Biochemist: Which surface of the target does this nanobody cover?

Structural biologist: The target is a DUF402 domain-containing protein from Bacillota. The nanobody covers strands bearing hydrophobic and charged side chains, nearby loops and an acidic helix. All structures and binding effects here are computed predictions, not measurements.

Biochemist: The target sequence is: MKKRFANAVKEGINEYYIKRVEEKYFNGYICLVKMKNVKKPWIVKDDELEDCILDENYEWLEIYPDNEKYAITAMFDDNNNLIEWYFDMIKTNGVENGVPYIYDLYLDLVIKSNGKEVVLDEDELKEALNNRDISKDDFNMAYKTMKKIQDKYRNNLGELIELTNKLYKEL

The starting nanobody is: QVQLVESGGGLVRTGGSLRLSCAASGSIFFDARYKWYRQAPGLQREWIATIYGEKEAYYASSVEGRFTGSRENEETVYLYLNNLEPEDTAVYYCEVRQKYFTGPYWGQGTQVTVSS

Numbering runs sequentially along each chain, with no antibody scheme. What does the binder mutant F30->S/F101->S do?

Structural biologist: F30, in CDR1, rests on target A8 and V9, and F101, in CDR3, on target W42 and V44. The pair is predicted to boost binding and becomes the running best. S30 hydrogen-bonds to the target's K10 backbone, S101 still touches V44, and binder E56 gains a salt bridge to target K2. Smaller side chains may let the loops settle differently, though neither edit can take sole credit.

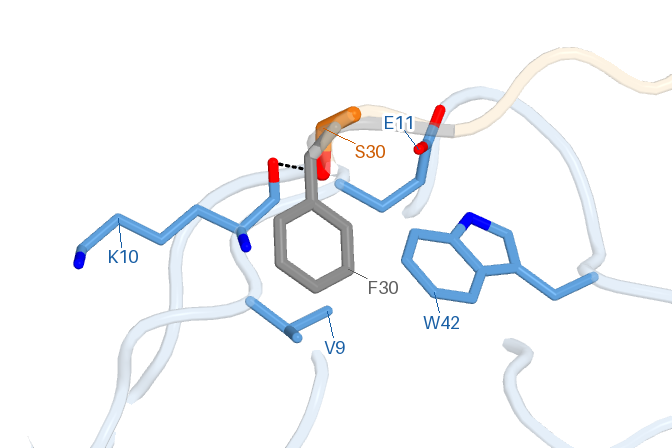
F30->S near target V9, K10, E11 and W42, with the old binder overlaid on the new pose, the old side chain gray, the new orange and the target blue. Dashes in these pictures mark polar contacts in a single prediction; the text counts only contacts that most of the models share.

Biochemist: What about E56->Y, in CDR2?

Structural biologist: E56 makes that salt bridge with target K2. Predicted affinity is about the same, so the running best stays. Y56 finds no steady partner, suggesting that the bridge contributes little here.

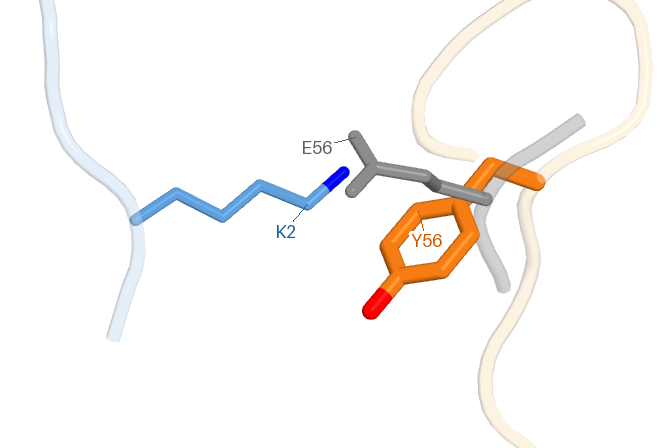
E56->Y beside target K2.

Biochemist: And Y100->F, in CDR3?

Structural biologist: Y100 sits among target V9, W42, I53, W60, M75 and Y86. This mutant is inferior by the score and is dropped. F100 keeps all those neighbours and adds a backbone hydrogen bond to Y86, so the contacts don't explain the cost of losing the hydroxyl.

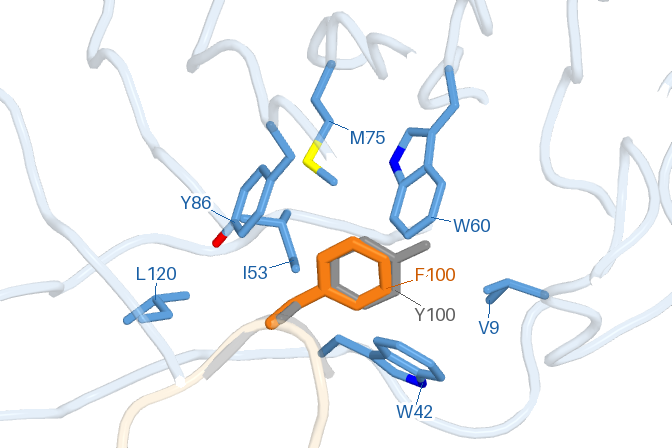
Y100->F among target W42, I53, W60, M75 and Y86.

Biochemist: How does F29->M/R97->L/Y100->L fare?

Structural biologist: F29 leans on target W42, R97 forms salt bridges with target D121 and D123, and Y100 occupies that hydrophobic patch. The combination is predicted to be severely damaging, and the binder cannot be placed reliably. Removing two rings and a paired charge may strip away too much, but their shares are unknown.

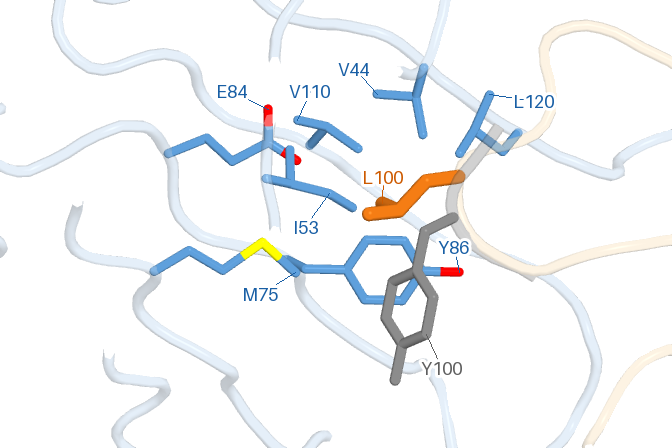
Y100->L, overlaid on the earlier design's pose, near target I53, M75 and Y86.

Biochemist: What happens with S30->I/D31->L/S101->F?

Structural biologist: S30 bonds to the target's K10 backbone, while D31 and S101 touch target W42 and V44, respectively. Predicted affinity is far lower, and the mutant is set aside. Its position is too uncertain to read contacts from. A lost hydrogen bond or added bulk could be responsible, and no single edit can be blamed.

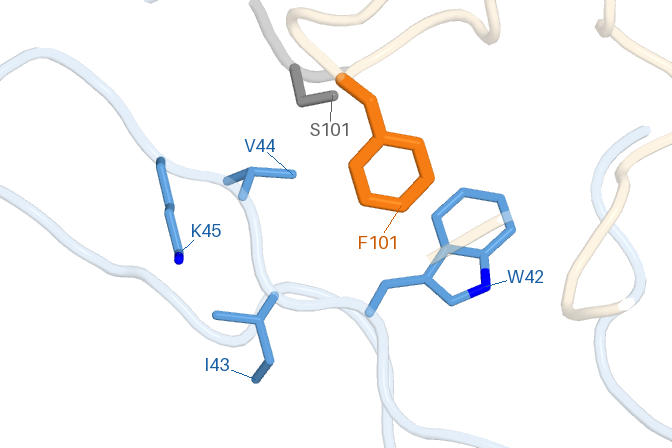
S101->F near target W42, I43, V44 and K45.

Biochemist: And R33->K/Y58->R?

Structural biologist: R33, in CDR1, pairs with target D121 and E124, and Y58, in CDR2, lies against target K2. The edits are predicted to be tolerated, without enough change to be kept. K33 retains only the E124 bridge, while R58 gains one to target D133. Binder S30 loses its K10 bond and F29 finds more contacts, so gains and losses may cancel.

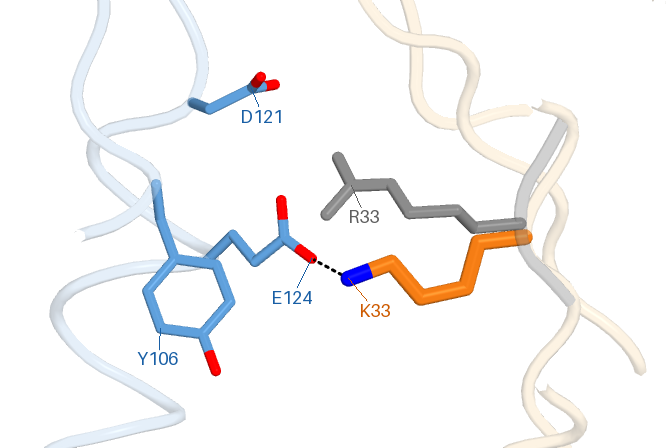
R33->K near target Y106, D121 and E124.

Biochemist: What does F29->Y/Y100->F give?

Structural biologist: F29 touches target W42, and Y100 the hydrophobic patch. The mutant is about level by the score, leaving the running best unchanged. Y29 reaches target E11 and K40 and hydrogen-bonds to the backbone of P41 and I43, while F100 stays in the patch. Since Y100->F alone is unfavorable, Y29 may be compensating.

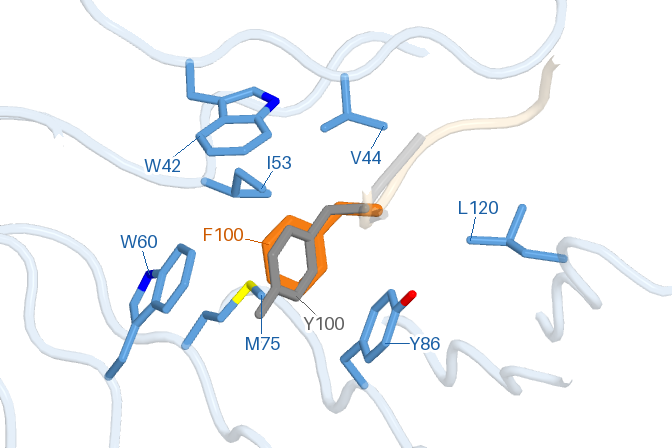
Y100->F among target W42, V44, I53, W60, M75 and Y86.

Biochemist: How about R97->K/Y100->R/P104->N, all in CDR3?

Structural biologist: R97 pairs with target D121 and D123, Y100 lies in the patch, and P104 grazes target D123. The predicted effect is strongly negative, with no trustworthy arrangement of the complex. Putting a charged arginine among hydrophobic residues is a plausible cause, although the other edits may contribute.

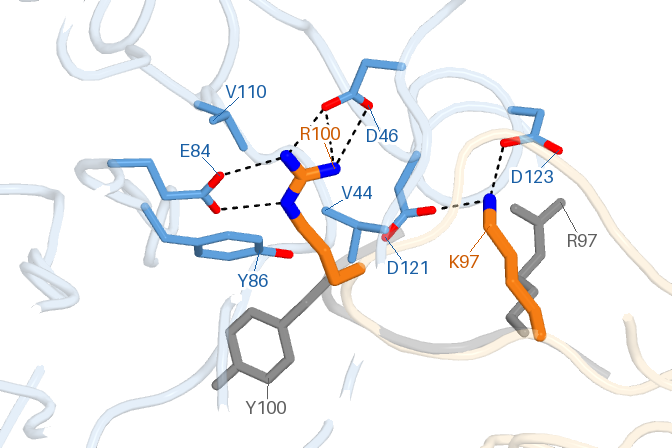
R97->K/Y100->R near target V44, E84, Y86, D121 and D123.

Biochemist: What about D31->L alone?

Structural biologist: D31, in CDR1, lies against target W42. The edit is predicted to boost binding greatly and joins the running best. L31 settles against target R4 and V9, and binder F29 spreads onto target E11, K40 and P41. Leucine probably suits valine and the hydrocarbon stem of arginine, and avoids the cost of drawing a carboxylate out of water. The earlier triple mutant containing it conceals this benefit.

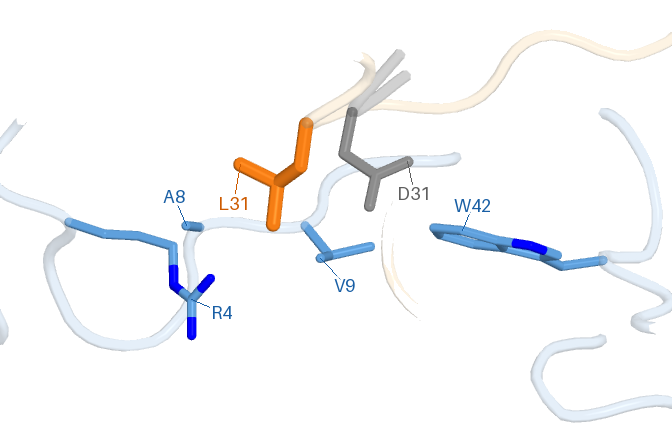
D31->L near target R4, A8, V9 and W42.

Biochemist: And S30->R next door?

Structural biologist: S30 now touches target V9 and hydrogen-bonds to E11 and the K10 backbone. This mutant is far inferior by the score and yields no dependable pose. Serine's short hydroxyl probably fits close against that target loop, where a long arginine cannot.

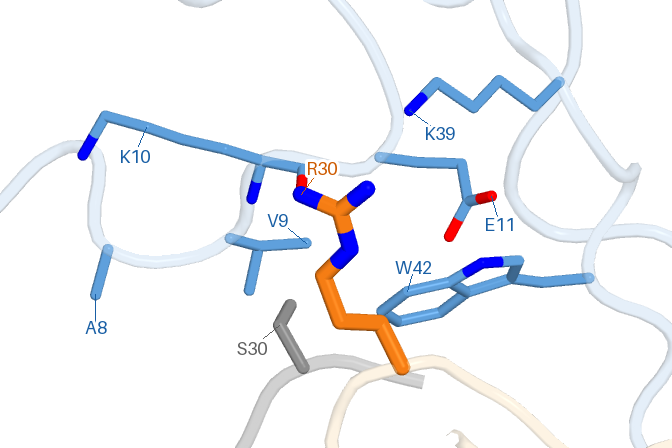
S30->R near target V9, K10, E11 and K39.

Biochemist: What comes of L31->Q/Y58->Q/K99->E?

Structural biologist: L31 contacts target R4 and V9, and Y58 skims target M1 and D133. K99, in CDR3, bridges target D88, D104 and D108, close to the like-charged R4. Predicted affinity is lower, so nothing is kept. Q31 hydrogen-bonds to the target's A8 backbone and Q58 to D133. E99 pairs with R4 but faces the aspartates, whose repulsion may outweigh the new bonds; losing the leucine could also matter.

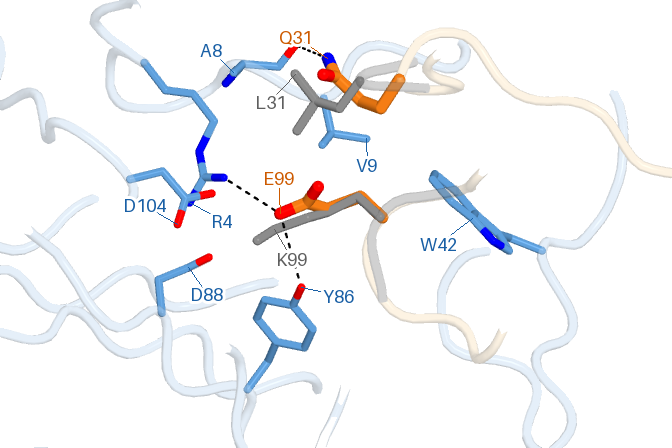
L31->Q/K99->E near target R4, A8, V9, Y86, D88 and D104.

Biochemist: And F29->Y/E56->Y?

Structural biologist: F29 covers target E11, K40, P41 and W42, and E56 pairs with target K2. Together the edits are predicted to diminish binding. Y29 adds hydrogen bonds to the target's P41 and I43 backbone, while Y56 touches K2 without a salt bridge. That bridge might matter more now, but E56->Y alone is neutral on the earlier design, so the explanation is uncertain.

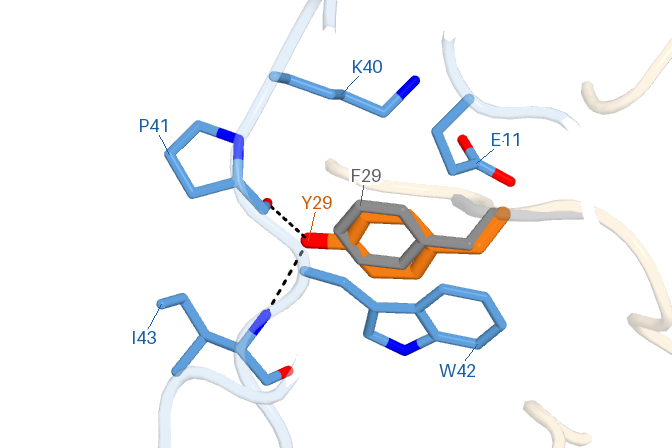
F29->Y near target E11, K40, P41, W42 and I43.

Biochemist: How does E56->Y/Y58->I/T102->A compare?

Structural biologist: E56 has its K2 bridge, Y58 brushes target M1 and D133, and T102, in CDR3, brushes target K45, D46 and L120. The predicted effect is heavily negative. Y56 shifts to target M1, I58 rests on D133, and A102 hardly reaches K45. Binder F29 also loses target E11, K40 and P41, so the edits may disturb how CDR1 sits.

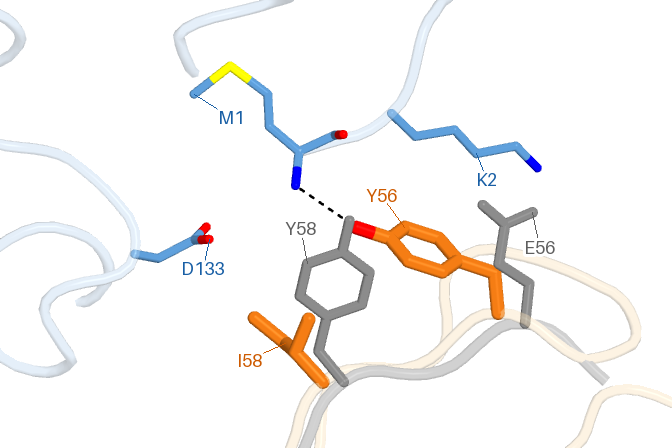
E56->Y/Y58->I near target M1, K2 and D133.

Biochemist: What about K99->H/S101->Y?

Structural biologist: K99 engages the target's aspartate cluster, while S101 only grazes target W42, V44, L120 and D121. The pair is predicted to diminish binding sharply. H99 hydrogen-bonds to target R4 and D88, and Y101 makes broad contact, including target V44, I53 and Y86, with a hydrogen bond to E84. These additions seemingly cannot repay the lost salt bridges, histidine being mostly neutral, or the tyrosine may itself displace the binder.

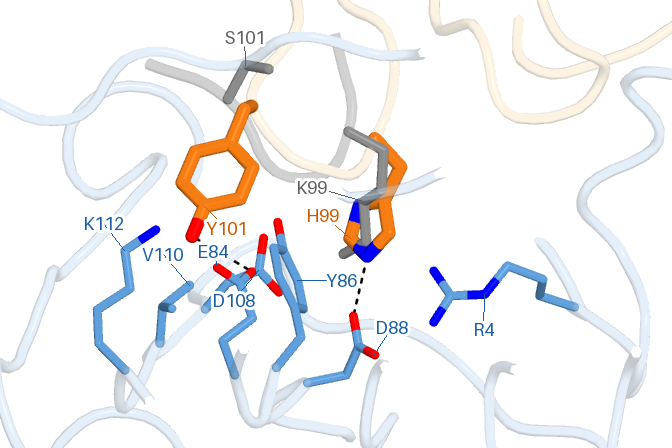
K99->H/S101->Y near target R4, E84, Y86, D88 and D108.

Biochemist: And L31->F?

Structural biologist: L31 rests on target R4 and V9. Predicted affinity is much lower, so leucine stays. F31 keeps both partners and adds A8, but binder F29 moves off target E11, K40 and P41 toward V44. The larger ring probably pushes its own loop out of place.

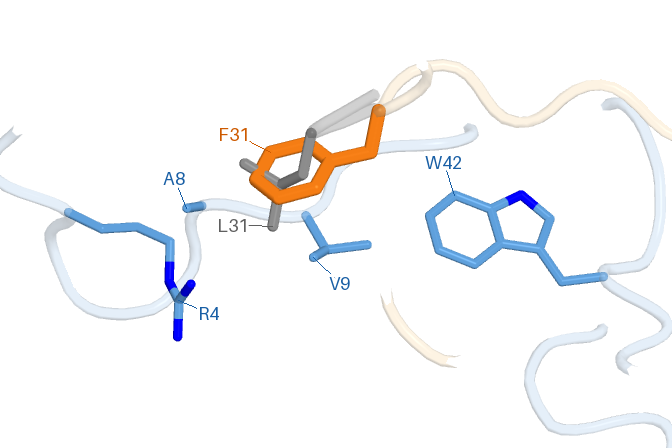
L31->F near target R4, A8, V9 and W42.

Biochemist: What does E54->D/T102->A do?

Structural biologist: E54, in CDR2, has no steady target partner, and T102 lightly touches target K45, D46 and L120. The predicted effect is about neutral, and the running best stands. D54 also lacks a partner and A102 just reaches L120, so there is probably little to gain or lose.

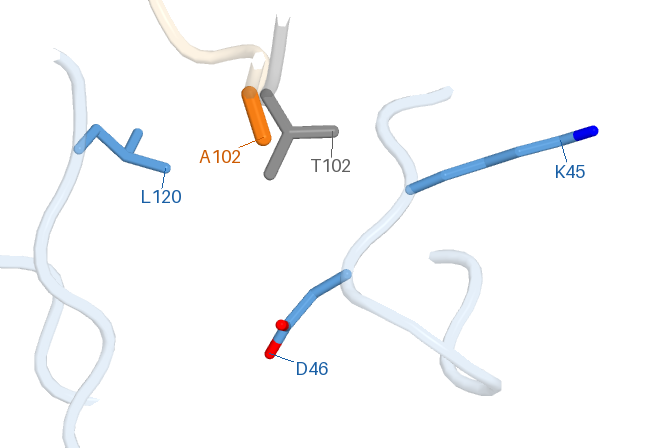
T102->A near target K45, D46 and L120.

Biochemist: How about F29->Y/G53->D/E54->D?

Structural biologist: F29 lies on target E11, K40, P41 and W42, while G53 and E54 make no lasting contact. The mutant is predicted to be advantageous and becomes the running best. Y29 keeps those neighbours and hydrogen-bonds to the P41 backbone. D53 remains free, but D54 forms a salt bridge with target K2. The hydroxyl and a more acidic CDR2 may both help, though their effects cannot be separated.

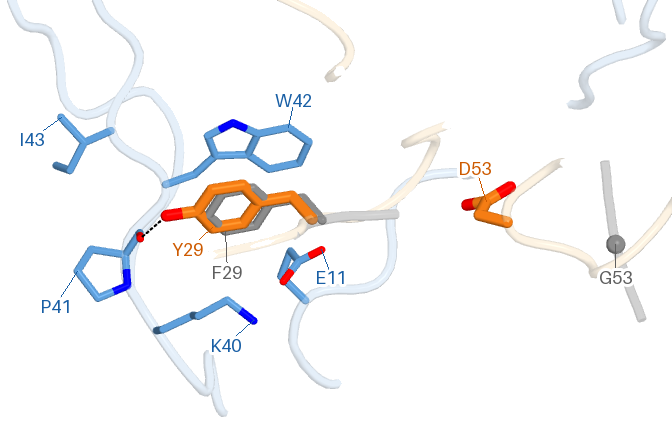
F29->Y/G53->D, shown with target E11, K40, P41, W42 and I43.

Biochemist: And Y29->D?

Structural biologist: Y29 spans target E11, K40, P41 and W42. This edit is predicted to be highly damaging. D29 retains only W42, and binder S30 loses its hydrogen bonds to target E11. A short carboxylate presumably cannot cover the ring's surface, and may be repelled by E11.

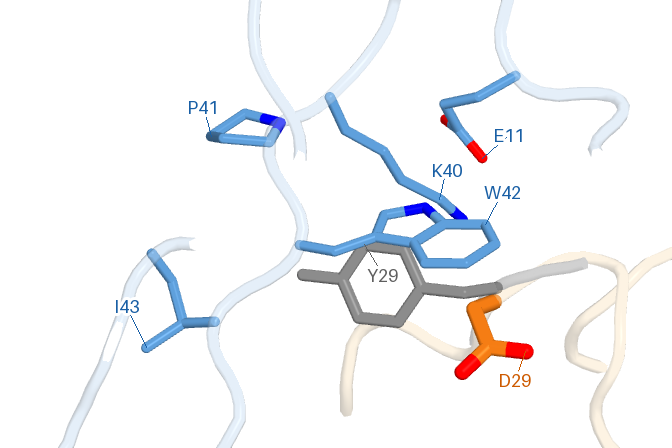
Y29->D near target E11, K40, P41, W42 and I43.

Biochemist: Which design is best overall?

Structural biologist: The one carrying F29->Y/F30->S/D31->L/G53->D/E54->D/F101->S. Its predicted affinity is far higher than the starting nanobody's, and its interface is modelled with confidence.

Its sequence is: QVQLVESGGGLVRTGGSLRLSCAASGSIYSLARYKWYRQAPGLQREWIATIYDDKEAYYASSVEGRFTGSRENEETVYLYLNNLEPEDTAVYYCEVRQKYSTGPYWGQGTQVTVSS

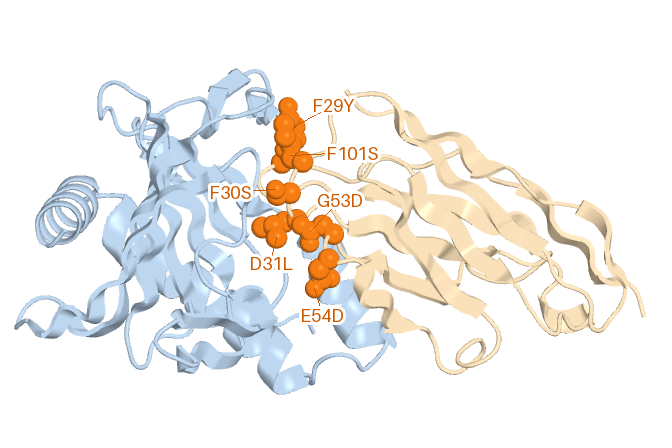
The whole final complex, with the target pale blue, the binder pale orange and side chains that differ from the start as orange spheres.

Biochemist: So what does this target want from a binder?

Structural biologist: In CDR1, the predictions favor an aromatic ring at 29 against target E11, K40, P41 and W42, a small hydrogen-bonding serine at 30 beside target K10 and E11, and leucine at 31 against target R4 and V9. In CDR3, they favor tyrosine at 100 in the patch of target W42, I53, W60, M75 and Y86, probably with a small residue at 101.

Around that core, the favored design matches charges. Binder K99 meets target D88, D104 and D108, binder R33, K35 and R97 meet the acidic stretch from target D121 to E127, and binder D54 and E56 meet target K2. Support for these pairings comes mostly from modelled contacts and combined edits, so it is less direct.

The predictions argue against aspartate at 29, arginine at 30, and phenylalanine at 31 or, on its own, at 100. More tentatively, they disfavor removing the ring at 100 or the positive charges at 97 and 99. Extra contacts do not appear to pay when they pull CDR1 out of its seat.